# Varying an antibody Fv against a histidine-containing protein

The target was histidine-containing protein, transferase.6A.

Target sequence: MKIFRKCDNMIMINLDCLETASKLVSMCEKYKDQMDMDVIYGRYVIDACSILAVTSLVGNIVKIQANCNDNSSLQSLKNDIISIGGWVPIQFKKE

Starting Fv: VH: QVQLKESGPGLVAPSQSLSITCTVSGFSLTDYDINWVRQPPGKGLEWLGMISSNGSTTYNSALKSRLSISKDNSKSQVFLKMNSLHTDDTARYYCARSEDQFLLYWGQGTTLTVSS VL: DIQMTQSPASLSASVGETVTITCRASGNVSYYVAWYQQKQGKSPQLLVYYITLLLDGVPSRFSGSGSGTQYSLKINSLQPEDFGSYYCQHSDNYRWTFGGGTKLEIK

The two are predicted to dock like this:
């Protein structure tokens, strides 16, 4: 299922431990006044800034989706999340 | 099926304006970014600019003063306008859909010749 | 703006050889480095993205590598269909820069 988005801003990250989850929440907190950020796992959609909710997903690969009209802010967020570790690049499929 | 197709005037005189249209199908322009890239005969690729799904634009800094990119989401069309054409603007012009800042789907391109 | 200096500009090689094409960035670049192949008379096609990842359907004889300012595309055991032009590309903050290209010709 593909969720409608203004920009394709999904990043996949392996929440391998509590430290990774905590770093993710801390990075997303830096951007909370600029954009809405969700963590998606199967049918669950949770606030990326909720430490309790994000840590409950430790042990899983999750998607982060941001909704923002400012491309510079989106690029900065993407770079910060990739720097945490555990980044799982999306495999592109042709047609 | 994702498709992009460029159409343009083919031949224009120097100092005139170029208008090229990219018609897309298989996706909505509200969901994806579209880029313009050109290639002079026998030369390399040059990125011209991009219009994002939300309508914001970014341009090649060397060409910014002469470029304008716009779109009509309802017609699935993206427009490239370039003013004050020179013979150096002779090239094949491509539109391409980007995925996460990578150019995955390309049109076939359309040739523009700038000549007296 | 970051510039991408691609080398060599042209390269002659035989089927079965291994070749390496390089791009040097004028400053550190992020993960948004790609390689495109363009066969004579055709549109460019994405081969490698995020420095090292192969687009689905690209043969494993292609590999990308690099970090900082140095990036490479390696083609092991060249096949006849590999001859054509190759371009590195960097994007940052939705600005795109191509290298000058490498024409790979049969020897």
């Amino acid at each position: 299922m593909k969720i409608f988005r203004k920009c394709d801003n999904m990043i996949m990250i392996n929440l391998d431990c509590l430290e990774t989850a905590s770093k993710l929440v801390s990075m997303c907190e830096k951007y909370k006044d600029q954009m809405d950020m969700d963590v998606i796992y199967g049918r669950y959609v949770i606030d990326a800034c909720s430490i309790l909710a994000v840590t409950s997903l430790v042990g899983n690969i999750v998607k982060i989706q941001a909704n923002c009209n400012d491309n510079s802010s989106l690029q900065s967020l993407k770079n910060d999340i990739i720097s945490i570790g555990g980044w799982v690049p999306i495999q592109f499929k042709k047609e | 099926q994702v498709q992009l197709k460029e159409s343009g005037p083919g031949l224009v005189a120097p100092s005139q304006s170029l208008s090229i249209t990219c018609t897309v199908s298989g996706f909505s322009l509200t969901d994806y970014d579209i880029n313009w890239v050109r290639q002079p005969p026998g030369k390399g690729l040059e990125w011209l600019g991009m219009i994002s799904s939300n309508g914001s634009t970014t341009y090649n800094s060397a060409l910014k003063s002469r470029l304008s990119i716009s779109k009509d989401n309802s017609k699935s069309q993206v427009f490239l306008k370039m003013n004050s054409l020179h013979t150096d603007d002779t090239a094949r012009y491509y539109c391409a859909r980007s995925e996460d800042q990578f150019l995955l789907y390309w049109g076939q391109g359309t040739t523009l010749t700038v000549s007296s | 703006d970051i510039q991408m200096t691609q080398s060599p500009a042209s390269l002659s090689a035989s089927v079965g050889e291994t070749v390496t094409i390089t791009c040097r960035a004028s400053g550190n670049v992020s993960y948004y480095v790609a390689w495109y192949q363009q066969k004579q008379g055709k549109s460019p096609q994405l081969l490698v993205y995020y420095i090292t990842l192969l687009l689905d359907g690209v043969p494993s004889r292609f590999s990308g590598s690099g970090s900082g300012t140095q990036y490479s595309l390696k083609i092991n055991s060249l096949q006849p269909e590999d001859f054509g032009s190759y371009y590195c590309q960097h994007s940052d903050n939705y600005r795109w820069t191509f290298g000058g290209g490498t024409k790979l010709e049969i020897k």

All structures and binding effects here are model predictions, and experiments might show something different.

## Around the target's F92 and its neighbors

The first variant combined H:F102M, L:L55V and L:N93H, which left predicted binding about the same. (H: and L: mark the antibody's heavy and light chains, target residues have no prefix, and each chain is numbered sequentially.) H:M102 and L:V55 kept their predecessors' nonpolar contact with F92, while L:H93 added hydrogen bonds to S76 and the S72 backbone. The starting design remained the baseline.

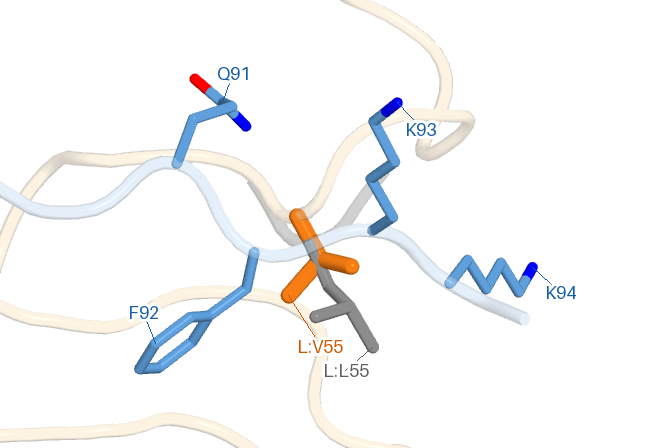
L:L55V beside F92, K93 and K94, with the old side chain gray, the new one orange and target residues blue. Each close-up shows one of several predicted models, with close polar atoms joined by dashes; the description keeps to bonds found in a majority of the models.

Once H:S53G, H:D100T and H:L104G were made, the modelled grip was far looser, and the antibody could not be placed reliably. H:D100 had formed a salt bridge with K78 and, like H:L104, rested against F92. Losing both the charge and the leucine side chain was a plausible cause.

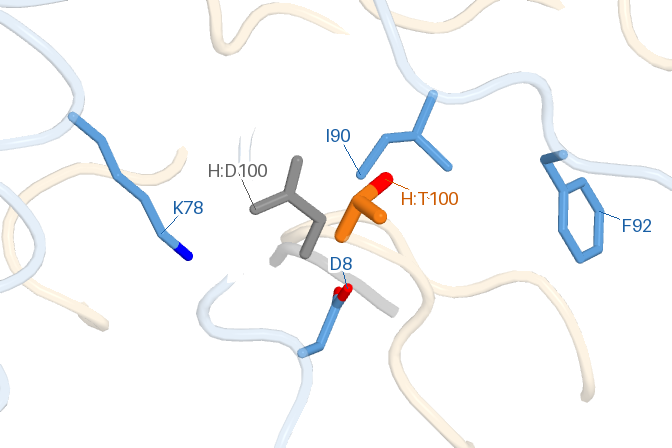
H:D100T with D8, K78, I90 and F92.

For H:S52Q with H:F102H, the prediction was improved binding, and this became the baseline. H:H102 kept a ring against F92, while H:Q52 only grazed K6 and N71. Elsewhere, H:D100 met I90 and L:Y94 hydrogen-bonded to K78, so the benefit may have been indirect.

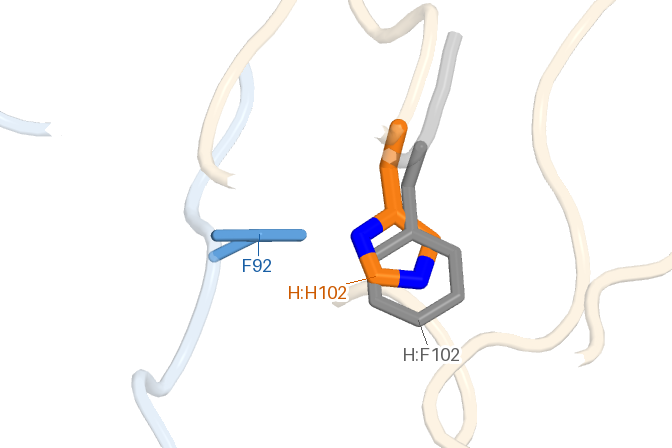
H:F102H next to F92.

Here H:Y32K, H:Q52S and L:W96I raised predicted binding, and all were carried forward. The restored serine in CDR-H2 hydrogen-bonded to N71, which the longer glutamine had only brushed. H:K32 put a positive charge near the acidic D8, though contact was faint. Neither side chain at L:96 made steady target contact.

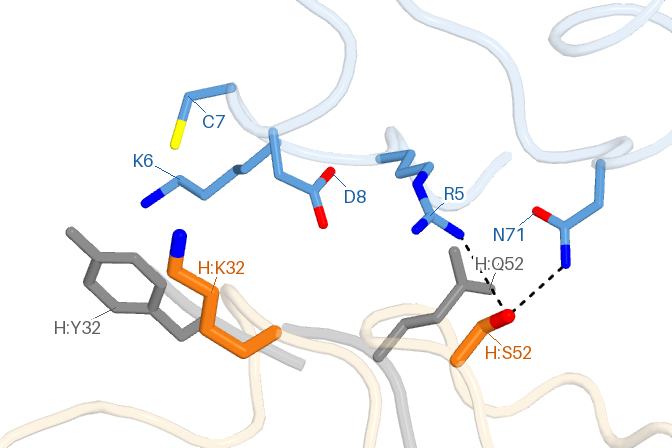
H:Q52S and H:Y32K with R5, K6, D8 and N71.

The H:L104E, L:Y31M and L:Y50N mutant was expected to bind far less avidly and had no dependable pose. L:Y31 had hydrogen-bonded to Q75 and N79 and lain against I82 and W87, while L:Y50 covered W87, P89 and F92. Removing both rings probably left this greasy patch poorly covered, outweighing anything H:E104 might have gained near K94.

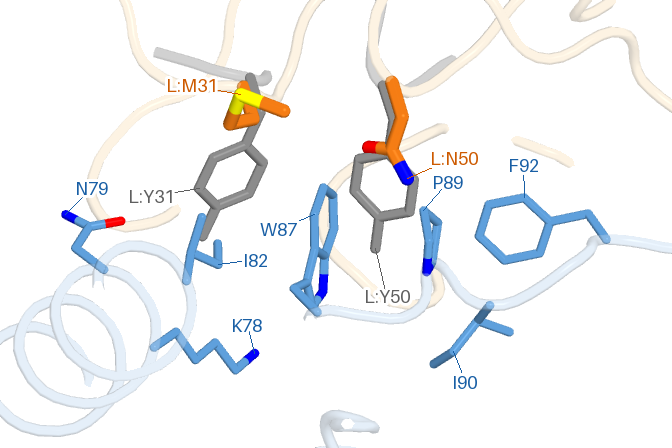
L:Y31M and L:Y50N with I82, W87, P89 and F92.

## The N71 region and the target's tail

H:S56E with L:D56W made the antibody bind far better in the model, setting a new baseline. In CDR-H2, the serine had scarcely reached N71, but glutamate lay against it and hydrogen-bonded to its side chain and backbone, despite the like charge of nearby D70. In CDR-L2, tryptophan spread across F92, K93 and K94, where aspartate had made only glancing contact. Lysine's long hydrocarbon stem can make a good partner for a broad ring. Either change, or both, could have supplied the gain.

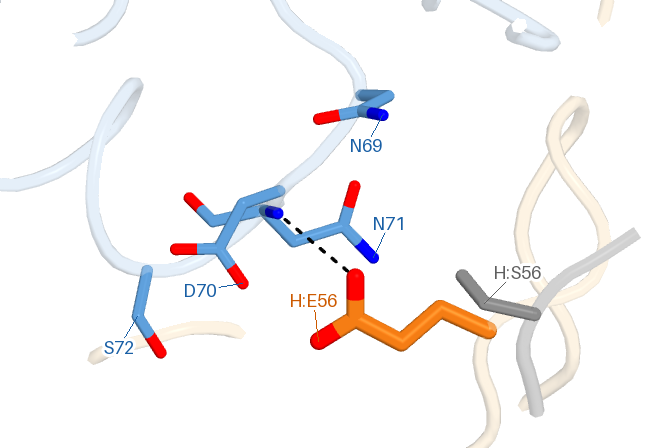
H:S56E with N69, D70, N71 and S72.

With L:Y31W and L:W56Q in place, the predicted grip loosened. L:W31 met I82 and W87 just as tyrosine had, whereas L:Q56 only skimmed F92 and K93. The lost ring at the tail was the likelier cause, though H:D33 also lost its salt bridge to R5.

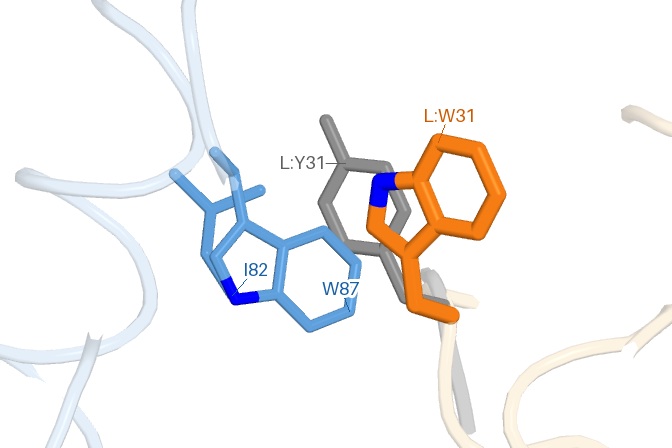
L:Y31W against I82 and W87.

The computed verdict on H:N54Y with L:W56D was weakened binding. H:Y54 hydrogen-bonded along the backbone from N69 to N71 but gave up asparagine's contact with I3, and H:S52 and H:E56 lost bonds to N71. Meanwhile, L:D56 hardly reached F92. The new hydrogen bonds apparently did not repay these losses.

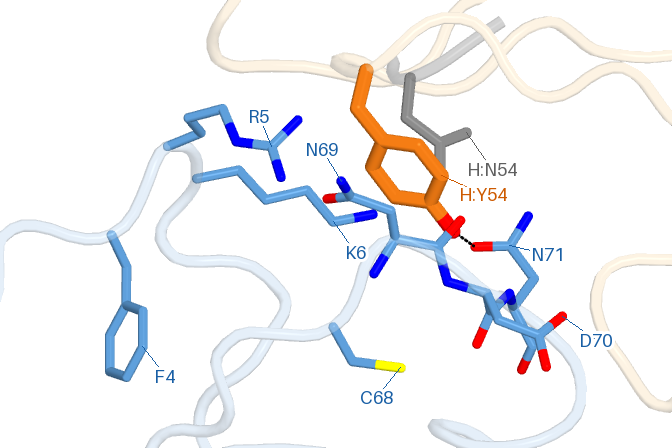
H:N54Y with N69, D70 and N71.

Together, H:N54S and H:E56S sharply lowered predicted binding. H:S54 still hydrogen-bonded to N69 but no longer met I3. H:S56 lost glutamate's hold on N71, and the H:S52 bond to N71 vanished too. The serines seemed too short to keep CDR-H2 seated.

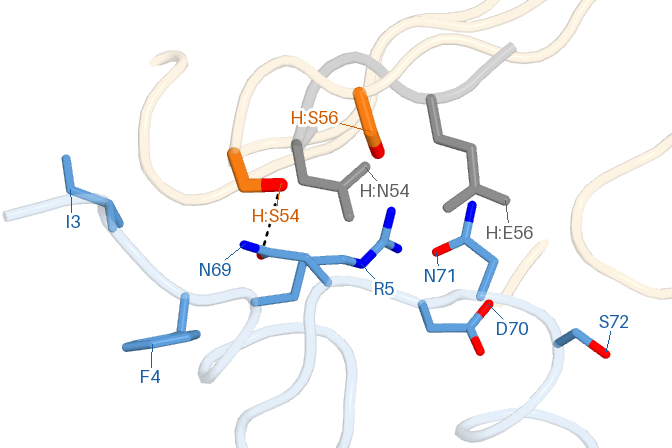
H:N54S and H:E56S with I3, N69, D70 and N71.

## The D8 side and the Q75 helix

The H:E99R and L:Y31V mutant was predicted to bind far less avidly, with no trustworthy pose. H:E99 had touched F92 while sitting near the acidic D8 and E95, so arginine might have looked like a better match. Its bulk may have disturbed CDR-H3, although valine also removed the ring facing I82 and W87.

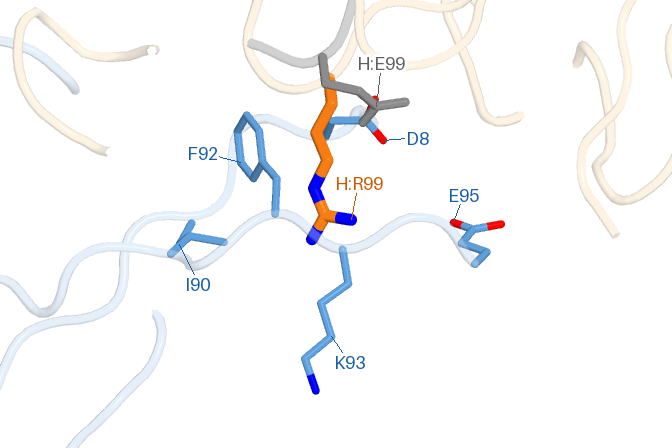
H:E99R with D8, F92 and E95.

H:D31Y and L:Y32K made modelled binding worse. Position H:31 stayed peripheral, trading faint contact with K6 and C7 for faint contact with D8. L:K32 kept the hydrogen bond to Q75 but lacked tyrosine's close fit against it, suggesting that the ring mattered too.

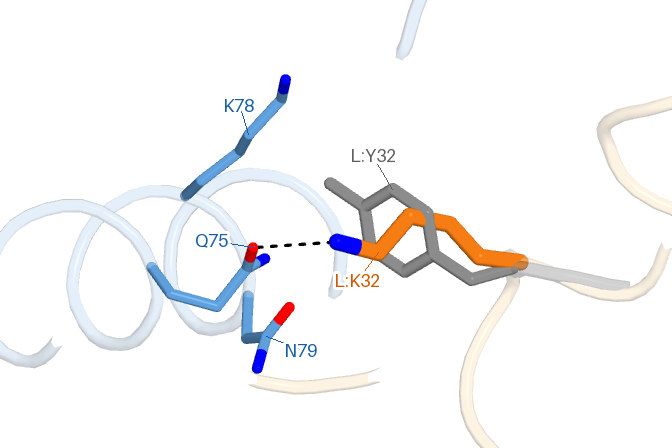
L:Y32K with Q75, K78 and N79.

Once H:E56S, L:Y31V and L:Y32F were introduced, the computed grip slackened. H:S56 again let go of N71. L:F32, lacking a hydroxyl, lost the Q75 bond and leaned on K78 and I82 instead. L:V31 still reached I82 and W87, which cast more suspicion on H:E99R in the earlier pairing.

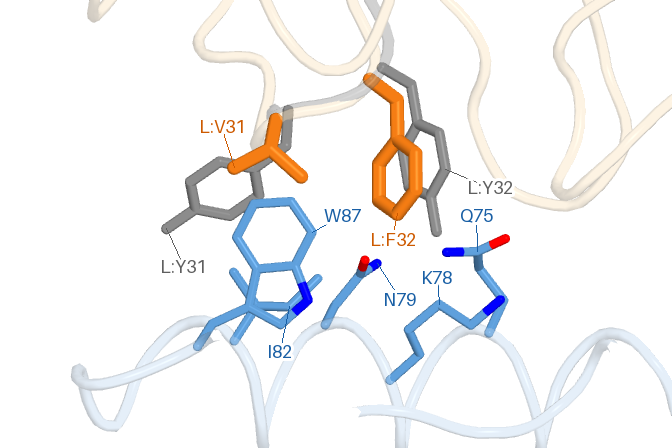
L:Y32F and L:Y31V with Q75, K78, I82 and W87.

## Backbone contacts and the rim near S72

For H:N54R, H:E56H and L:Y49K, the forecast was greatly weakened binding, with no reliable placement. The original CDR-H2 residues had bonded to the N69 and N71 backbone, and framework residue L:Y49 had both touched F92 and bonded to its backbone. Contacts on both sides were disturbed at once, so no single change could be blamed.

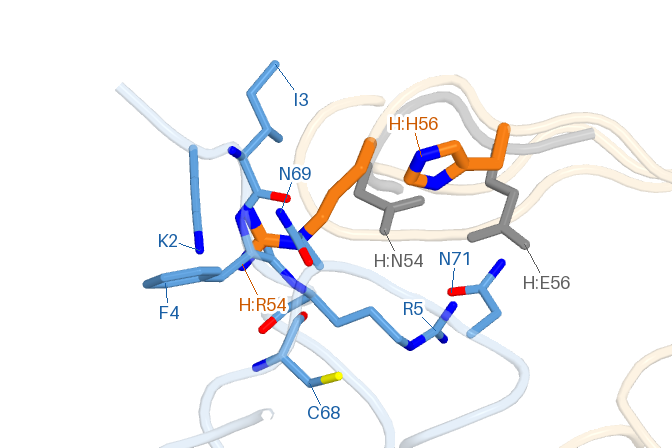
H:N54R and H:E56H laid onto the baseline's pose, with I3, R5, N69 and N71.

Here H:Y105W and L:Y32R cut predicted binding steeply. H:W105 rested on E95 but lost tyrosine's hydrogen bond to its backbone. L:R32, like lysine before it, bonded to Q75 without fitting snugly against it. Each seemed to offer only part of what tyrosine does with a ring and a hydroxyl.

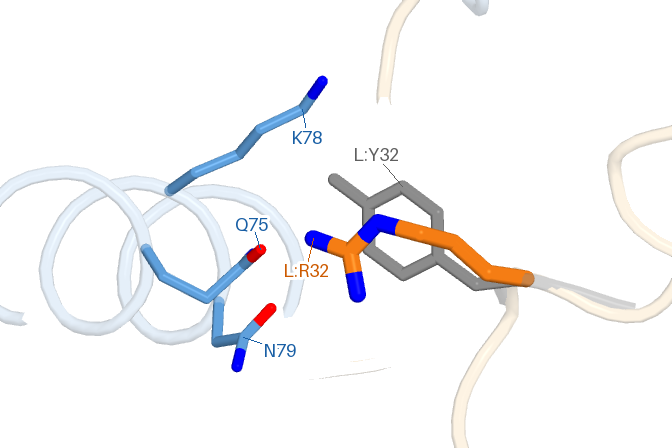
L:Y32R with Q75, K78 and N79.

The H:S52N and L:Y49F mutant was expected to bind far more weakly, and its pose was uncertain. Phenylalanine lacks the hydroxyl that had reached the F92 backbone, a likely cost. Asparagine may also have upset the H:S52 bond to N71, although the larger glutamine had been tolerated there on an earlier baseline.

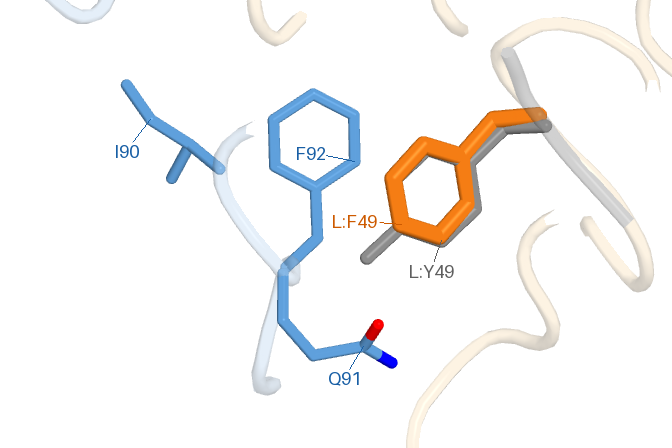
L:Y49F with I90, Q91 and F92.

H:E56H with L:N93H made predicted binding far worse. L:H93 traded a hydrogen bond with S72 for one with S76, while H:H56 only brushed N71. Since L:N93H had appeared in a neutral variant earlier, losing the glutamate was the more likely explanation.

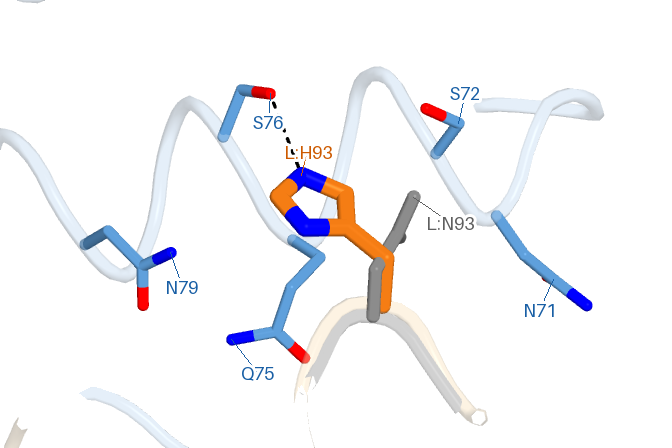
L:N93H with S72, Q75 and S76.

## The whole interface

The best design was the baseline set by H:S56E and L:D56W, which also carried H:Y32K, H:F102H and L:W96I. It was predicted to bind far better than the start, with a confidently modelled interface.

Final Fv: VH: QVQLKESGPGLVAPSQSLSITCTVSGFSLTDKDINWVRQPPGKGLEWLGMISSNGETTYNSALKSRLSISKDNSKSQVFLKMNSLHTDDTARYYCARSEDQHLLYWGQGTTLTVSS VL: DIQMTQSPASLSASVGETVTITCRASGNVSYYVAWYQQKQGKSPQLLVYYITLLLWGVPSRFSGSGSGTQYSLKINSLQPEDFGSYYCQHSDNYRITFGGGTKLEIK

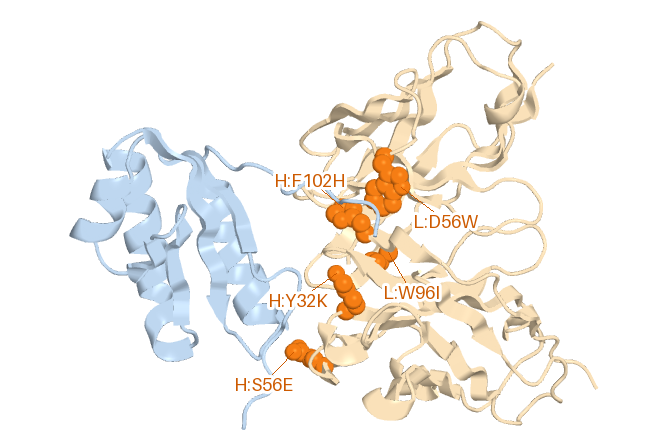
The final complex, with the target pale blue, the antibody pale orange and side chains that differ from the start as orange spheres.

Because changes always came in groups, single-position preferences remain inferences. The predictions favor surrounding F92 with rings and nonpolar side chains, including H:H102, H:L104, L:Y49 and L:Y50, with L:W56 extending over K93 and K94. They favor tyrosine where a hydrogen bond is also available: L:Y49 at the F92 backbone, L:Y32 at Q75 and H:Y105 at the E95 backbone. L:Y31 and L:Y50 cover the hydrophobic patch of I82, W87 and P89.

Around N69 and N71, the predictions favor polar side chains of the right reach, namely H:S52, H:N54 and H:E56. Salt bridges complete the interface, pairing H:D100 with K78, H:D33 with R5, and H:K32 and H:R97 with E95.

They disfavor serine or histidine at H:56, smaller polar residues at L:56, and replacing the tyrosines at L:32 or L:49. They also caution against designing by charge alone, since the best design kept acidic side chains near D8, D70 and E95.